Nanobody Variants Against the CysO-Cysteine Peptidase

The starting design was a 115-residue nanobody modelled against the CysO-cysteine peptidase. All structures and binding effects described here were computed, and none were measured.

Target: MLTITQALHDQIVAHARQDHPDEACGVVAGPVGSGRPERFIPMLNAARSPTFYEFDSGDLLKLYREMDDRDEEPVVIYHSHTATEAYPSRTDISYANEPGAHYVLVSTADTDDAGPFQFRSFRIVDGEVTEEEVKIVEAYG

Starting nanobody: QVQLQESGGGLVQAGGSLRLSCAVSGITLSYYRFYWYRQAPGKQRELVAIILYKGRTLYADSAKGRFTISRDNTKNTVYLQMDNLKPEDTAVYYCNARRGGDNYWGQGTQVTVSS

Here is the predicted structure of the unmutated complex.
């Protein structure tokens, strides 16, 4: 289960909508071992593509350096799909480098009343995808 | 017990090469991010290179094009190949393994590059 604040959820969705029709991507960092997403870190999609995302290697190294300096880890790794549902592609699964993270997908596809597929969270461990419940809260308890 | 042990440091002339090894016991390499850091006397410890869980490698600007991080899961060992060494590369080099709350450090190995 992913527990995330309404404010962080809204920031992810806003980034995805802003970058449409390109895929948006980024990280929400949190204290090591907490499982608590706290610091929103939108990142440039180096691919500049409507069909996949890529973190620039320099940006990614800077991200890990900053998180290590703060005793943080990536709690959420997110990206958007612009034409399909919010489910990880085969490429997304193969590129998942953080088995401890929650992989969040947002769909910005132009679908009327996009129902339950708009904001989804997954665990990706050794190529196995497991969807998990998302609980949105006002503040952490 | 988790142990990281660096080796392969030493004295080398500028332009030379060294290969550092980090022998790992007590954890499975493929579930950890591995880092090489270095610290010169009087300076802050700085990140040199990372190898991620699925083998993606990242390099600081000072190392890019000259250093290569790699690992061998069968030998339970992480490497830093250092080519075209410069006096500025003189430092103690540390291996670091991280996964969630796990944070393991080696003791370090001295690299000295003479002009």
């Amino acid at each position: 289960m992913l527990t995330i604040t309404q404010a962080l959820h809204d920031q992810i969705v806003a980034h995805a909508r802003q970058d449409h029709p390109d895929e948006a991507c980024g990280v929400v960092a949190g204290p090591v071992g907490s499982g608590r997403p706290e610091r929103f870190i939108p990142m440039l999609n180096a691919a500049r593509s409507p069909t996949f995302y890529e973190f620039d290697s320099g940006d990614l190294l800077k991200l890990y350096r900053e998180m290590d300096d703060r005793d943080e880890e990536p709690v959420v790794i997110y990206h958007s799909h612009t034409a399909t549902e919010a489910y990880p592609s085969r490429t997304d699964i193969s590129y998942a480098n953080e088995p401890g993270a929650h992989y969040v997908l947002v769909s910005t596809a132009d679908t009327d009343d996009a129902g339950p597929f708009q904001f989804r969270s997954f665990r990706i461990v050794d190529g196995e995808v497991t969807e998990e419940e998302v609980k949105i809260v006002e503040a952490y308890g | 017990q988790v142990q990281l042990q660096e080796s392969g440091g030493g004295l080398v002339q500028a332009g030379g090469s060294l290969r550092l090894s980090c022998a790992v016991s007590g954890i499975t390499l493929s579930y950890y991010r591995f880092y090489w850091y270095r610290q010169a006397p009087g300076k802050q410890r700085e990140l040199v290179a990372i190898i991620l869980y699925k083998g993606r490698t990242l390099y600081a600007d000072s190392a890019k094009g000259r250093f290569t991080i790699s690992r061998d899961n069968t030998k339970n060992t992480v490497y830093l190949q250092m080519d075209n060494l410069k006096p500025e590369d003189t430092a103690v080099y540390y291996c670091n393994a991280r996964r969630g709350g796990d944070n393991y450090w080696g003791q370090g190995t001295q690299v000295t590059v003479s002009s």

Residues are numbered sequentially along each chain, without an antibody numbering scheme. The nanobody's L47, I50, L52 and L58 covered a helical face of the target formed by S57, L60, L61 and Y64. Around this patch, binder R33 paired with target E98, while binder Y35 and R98 met target D68. From CDR2, Y53 and K54 reached the target loop around N97, and R56 hydrogen-bonded near the start of the helix. Binder Y31 and Y53 also hydrogen-bonded to target D126. Each variant was compared with its parent, the best design up to that point.

1. L58->I altered a CDR2 leucine that lay against target S57, L60, L61 and Y64. The edit was computed to be unfavorable and was dropped. Isoleucine kept the other contacts but missed S57, and binder R56 lost its hydrogen bond to that serine. Branching nearer the backbone probably fitted the helix less well.

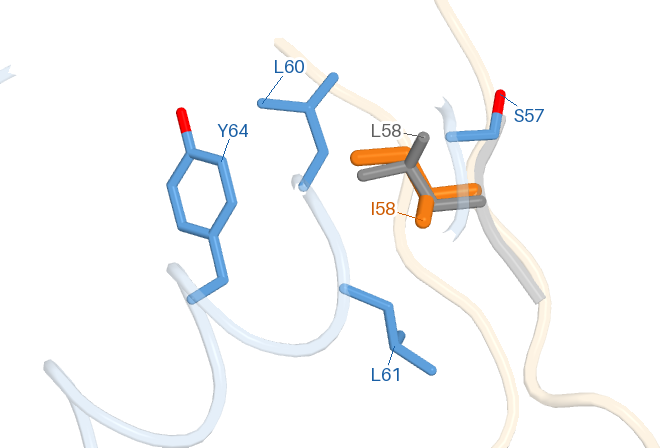
L58->I beside target S57, L60, L61 and Y64, with the old side chain gray, the new one orange and target residues blue. The close-ups each come from a single predicted structure, whose polar contacts are dashed; the text goes by what most predictions agree on, which may be fewer bonds.

2. G101->L added a side chain in CDR3, where glycine had only grazed target V32. This was predicted to strengthen binding, and the variant became the parent. Leucine settled against V32, and the added nonpolar burial presumably outweighed the loss of contact between binder I50 and target L61.

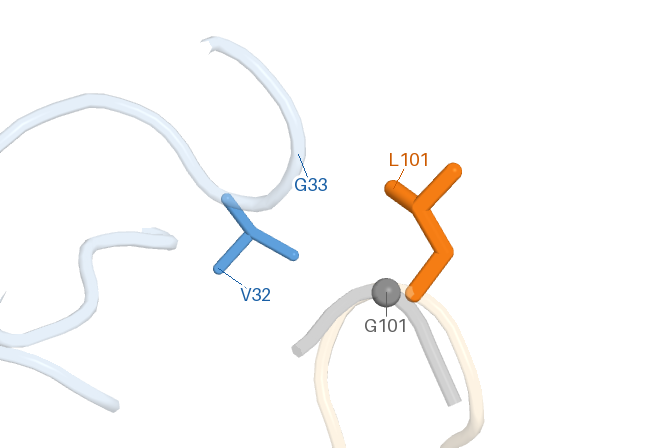
G101->L with target V32 and G33.

3. L52->R and R56->L came together in CDR2. L52 had rested on target Y64 and N97, while R56 had hydrogen-bonded to target S57 and the F55 backbone. The pair came out far behind in the prediction and was discarded. R52 still touched Y64 and hydrogen-bonded to N97, while L56 traded its polar bonds for contact with N97. Binder Y53 and K54 also lost some hold on the target. A charge beside the hydrophobic patch may have been costly, but neither edit was isolated.

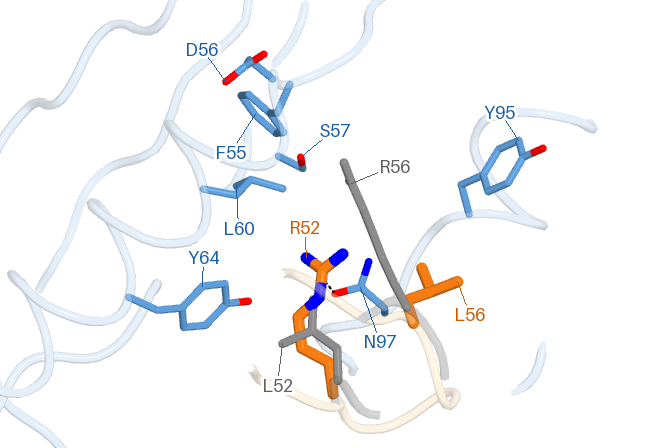
L52->R and R56->L with target F55, S57, L60, Y64 and N97.

4. L58->M put a flexible, unbranched chain in place of the leucine spanning target S57, L60, L61 and Y64. The calculation disfavored it, so the parent stayed. Methionine also missed S57, and binder L47 lost target L61. Although binder Y31 and Y53 regained hydrogen bonds to target D126, these apparently could not offset a poorer fit on the helix.

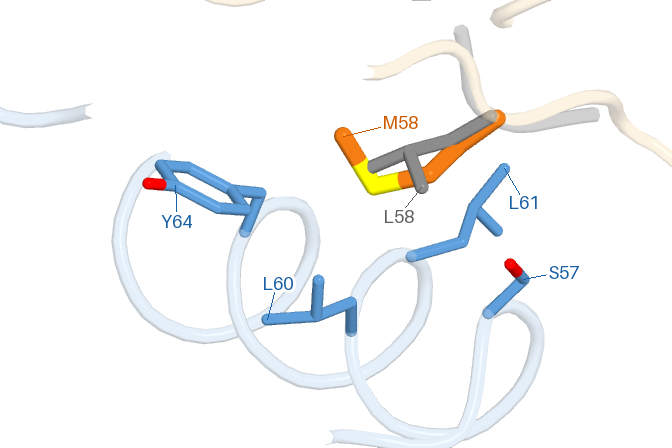
L58->M with target S57, L60, L61 and Y64.

5. L58->N placed a polar amide at the same helix-facing position. It was expected to reduce affinity sharply and was not kept. No reliable binding arrangement emerged, so there were no contacts to interpret. Asparagine is probably too short and polar to cover target L60, L61 and Y64.

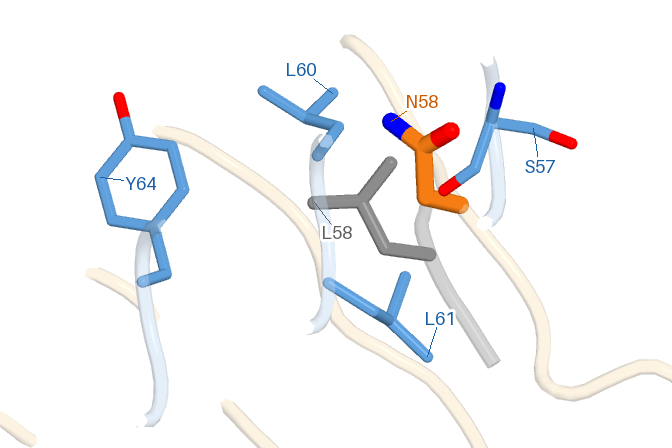
L58->N with target S57, L60, L61 and Y64.

6. L52->P replaced the CDR2 leucine touching target Y64 and N97. Binding was predicted to weaken greatly, and the parent was retained. This complex could not be modelled with confidence either. Proline has less reach and restricts the backbone, so it may have both removed packing and distorted the loop.

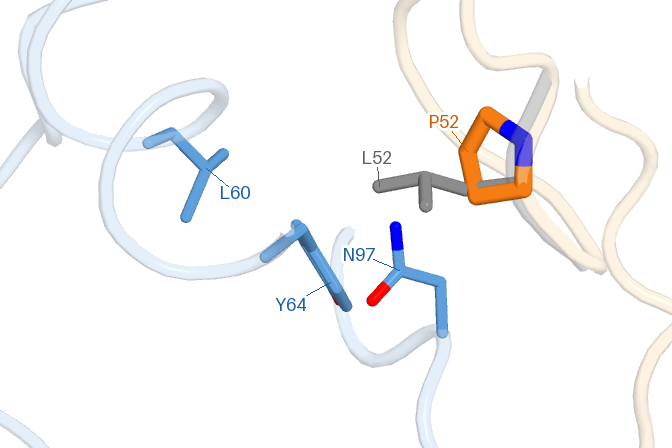
L52->P with target L60, Y64 and N97.

7. R98->K changed the CDR3 arginine that lay against target D68 and formed a salt bridge with it. The variant came out ahead in the prediction and became the parent. Lysine preserved both interactions, and binder I50 regained target L61. The smaller charged group may have let the nanobody seat better on the helix.

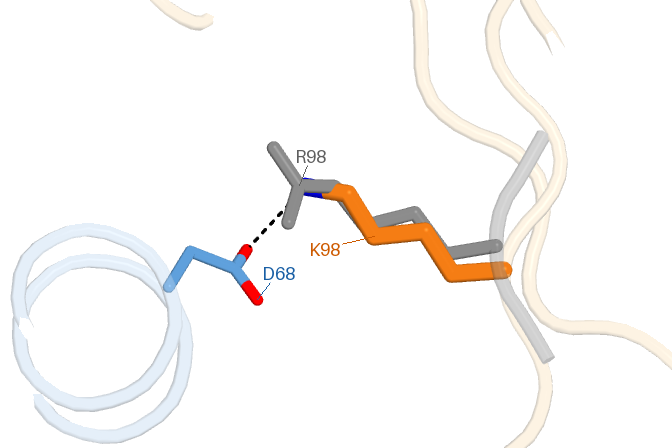
R98->K with target D68.

8. R33->E was combined with L58->M. Binder R33 had leaned on target Y64 and formed a salt bridge with target E98, while L58 covered the helix. The calculation strongly disfavored the pair, which was dropped. The model gave no dependable placement for this nanobody. Methionine alone had cost less in an earlier parent, so repulsion between the new glutamate and E98 plausibly added to the damage.

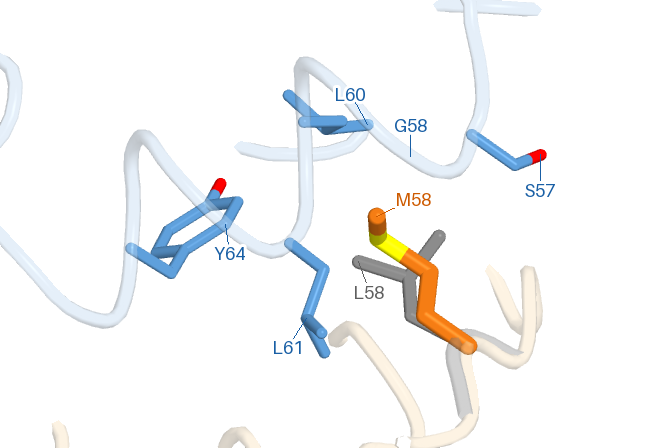
L58->M with target S57, G58, L60, L61 and Y64, the variant laid onto the parent's pose.

9. L29->A and F34->M altered CDR1 residues that had no persistent contact with the target. Together they were computed to be favorable, and both entered the parent. Neither new residue engaged the target, so contacts did not explain the gain. An effect on the nanobody's own packing or loop shape is possible, but it cannot be assigned to either edit.

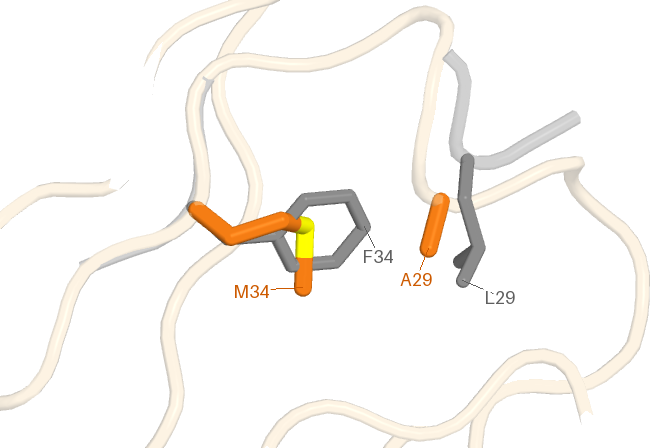
L29->A and F34->M, with no target residue close enough to be drawn.

10. R56->Y replaced the arginine that touched target L60 and hydrogen-bonded to target S57 and the F55 backbone. This was expected to reduce affinity and was set aside. Tyrosine kept only the L60 contact. Its rigid ring may have suited this edge of the site poorly, offering nothing in return for the lost bonds.

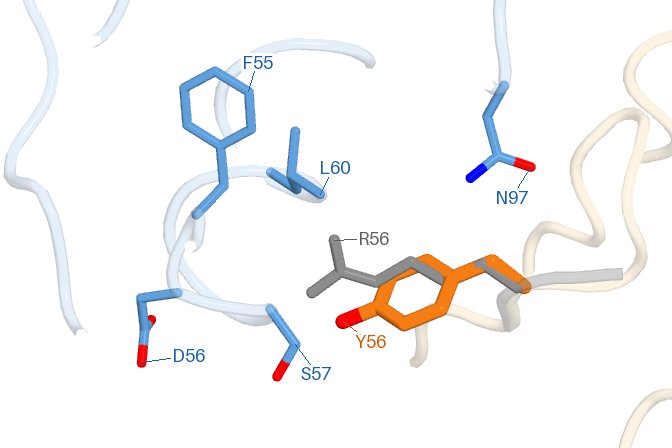
R56->Y with target F55, D56, S57, L60 and N97.

11. T57->E introduced a charge at a CDR2 position with no lasting target contact. Predicted binding was essentially unchanged, and the parent stood. Glutamate also stayed clear of the target, probably pointing away from the interface despite lying between binder R56 and L58.

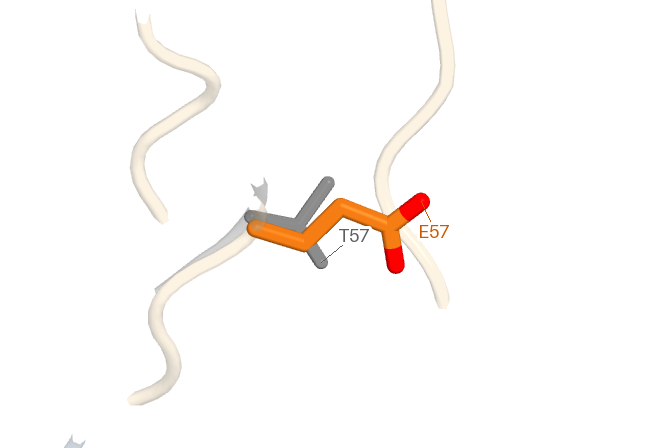
T57->E, with no target residue near enough to show.

12. R33->V shortened and neutralized the residue that met target Y64 and E98. The edit was computed to be strongly unfavorable and was not carried forward. Valine only brushed E98, binder L58 lost target Y64, and binder Y35 lost target D68. New interactions, including those of binder Y37 and R45 with D68, did not compensate. Arginine's reach and charge seemed to hold the interface in register.

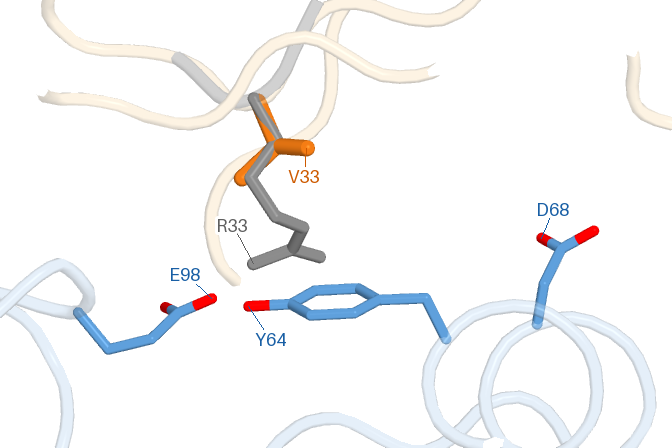
R33->V with target Y64, D68 and E98.

13. Y35->W enlarged the CDR1 ring that touched and hydrogen-bonded to target D68. The variant came out level in the prediction, so tyrosine stayed. Tryptophan lay against target Y64 and D68 without that hydrogen bond. Binder Y37 bonded to D68 instead, while binder R33 and the G100 backbone engaged target E73. Gains and losses apparently balanced.

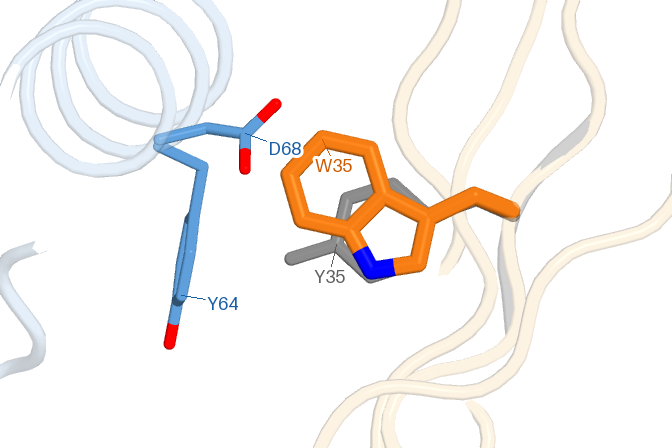
Y35->W with target Y64 and D68.

14. Y31->D was paired with R56->L. Binder Y31 had no stable target contact in this parent, whereas R56 engaged target F55, S57 and L60. The calculation showed no clear preference, and the parent was kept. D31 remained unengaged, L56 touched target N97, and binder K54 lost its packing there. The binder's G100 backbone bonded to target E73. Unless D31 masked a loss, arginine's hydrogen bonds were replaceable, which points to L52->R as the likelier problem in variant 3.

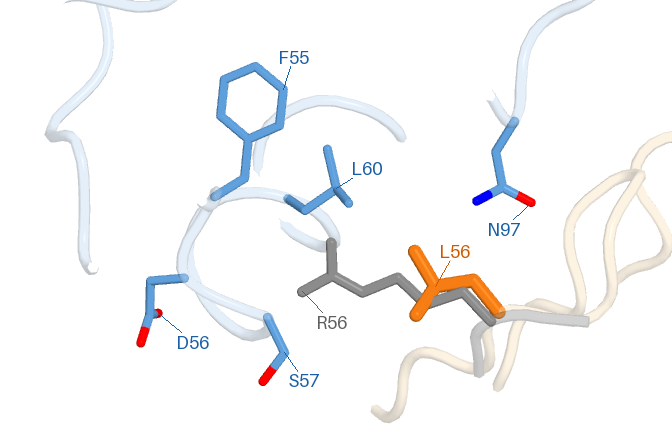
R56->L with target F55, D56, S57, L60 and N97.

15. L58->I was tried in the updated parent, where leucine still covered target S57, L60, L61 and Y64. It was again predicted to weaken binding and was dropped. Isoleucine missed S57 as before, and binder I50 lost target L61, although the binder's G100 backbone bonded to target E73. The repeat suggested a local preference for leucine's shape.

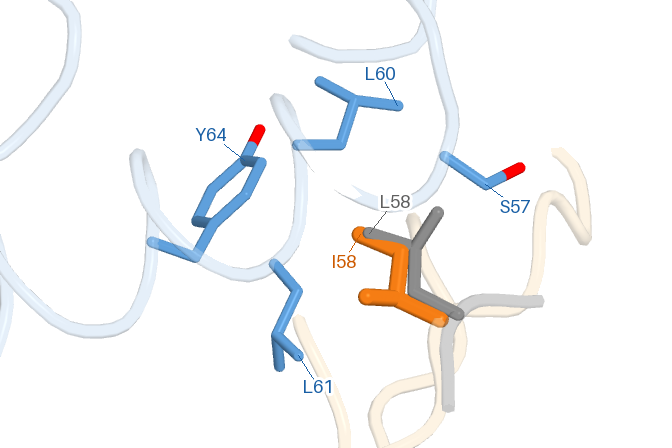
L58->I with target S57, L60, L61 and Y64.

The best design was variant 9, carrying L29->A, F34->M, R98->K and G101->L. It came out far ahead of the start in the prediction, with a confidently modelled interface.

Final nanobody: QVQLQESGGGLVQAGGSLRLSCAVSGITASYYRMYWYRQAPGKQRELVAIILYKGRTLYADSAKGRFTISRDNTKNTVYLQMDNLKPEDTAVYYCNAKRGLDNYWGQGTQVTVSS

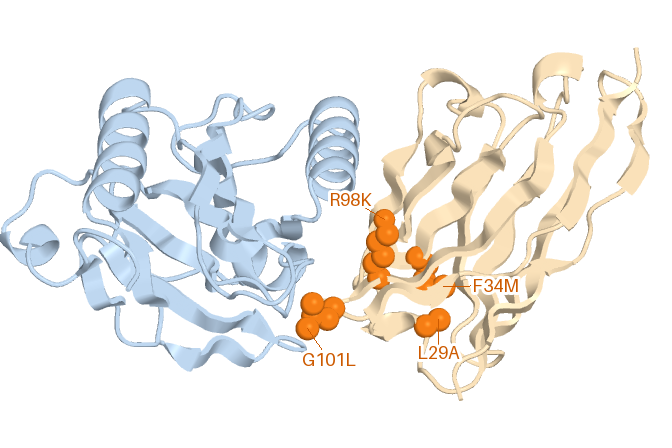
The final complex, with the target pale blue, the binder pale orange and side chains differing from the start as orange spheres.

Against this target, the predictions favored a closely fitted hydrophobic surface over helix residues L60, L61 and Y64, supplied by binder L47, I50, L52 and L58. Leucine was preferred at 58 over isoleucine, methionine and asparagine. At 52, proline and probably arginine were poor replacements.

Around that core, the predictions favored positive charges facing the target's acids: arginine at binder 33 for E98, and lysine at binder 98 for D68. A short or probably an acidic side chain at 33 is one to avoid. Leucine at binder 101 usefully covered target V32 and G33, while binder Y53 and K54 held the N97 loop. Binder position 35 accepted either aromatic residue tried, 57 tolerated glutamate, and 56 was better served by arginine than by tyrosine. The A29 and M34 pair was also favored, although it lay outside the interface.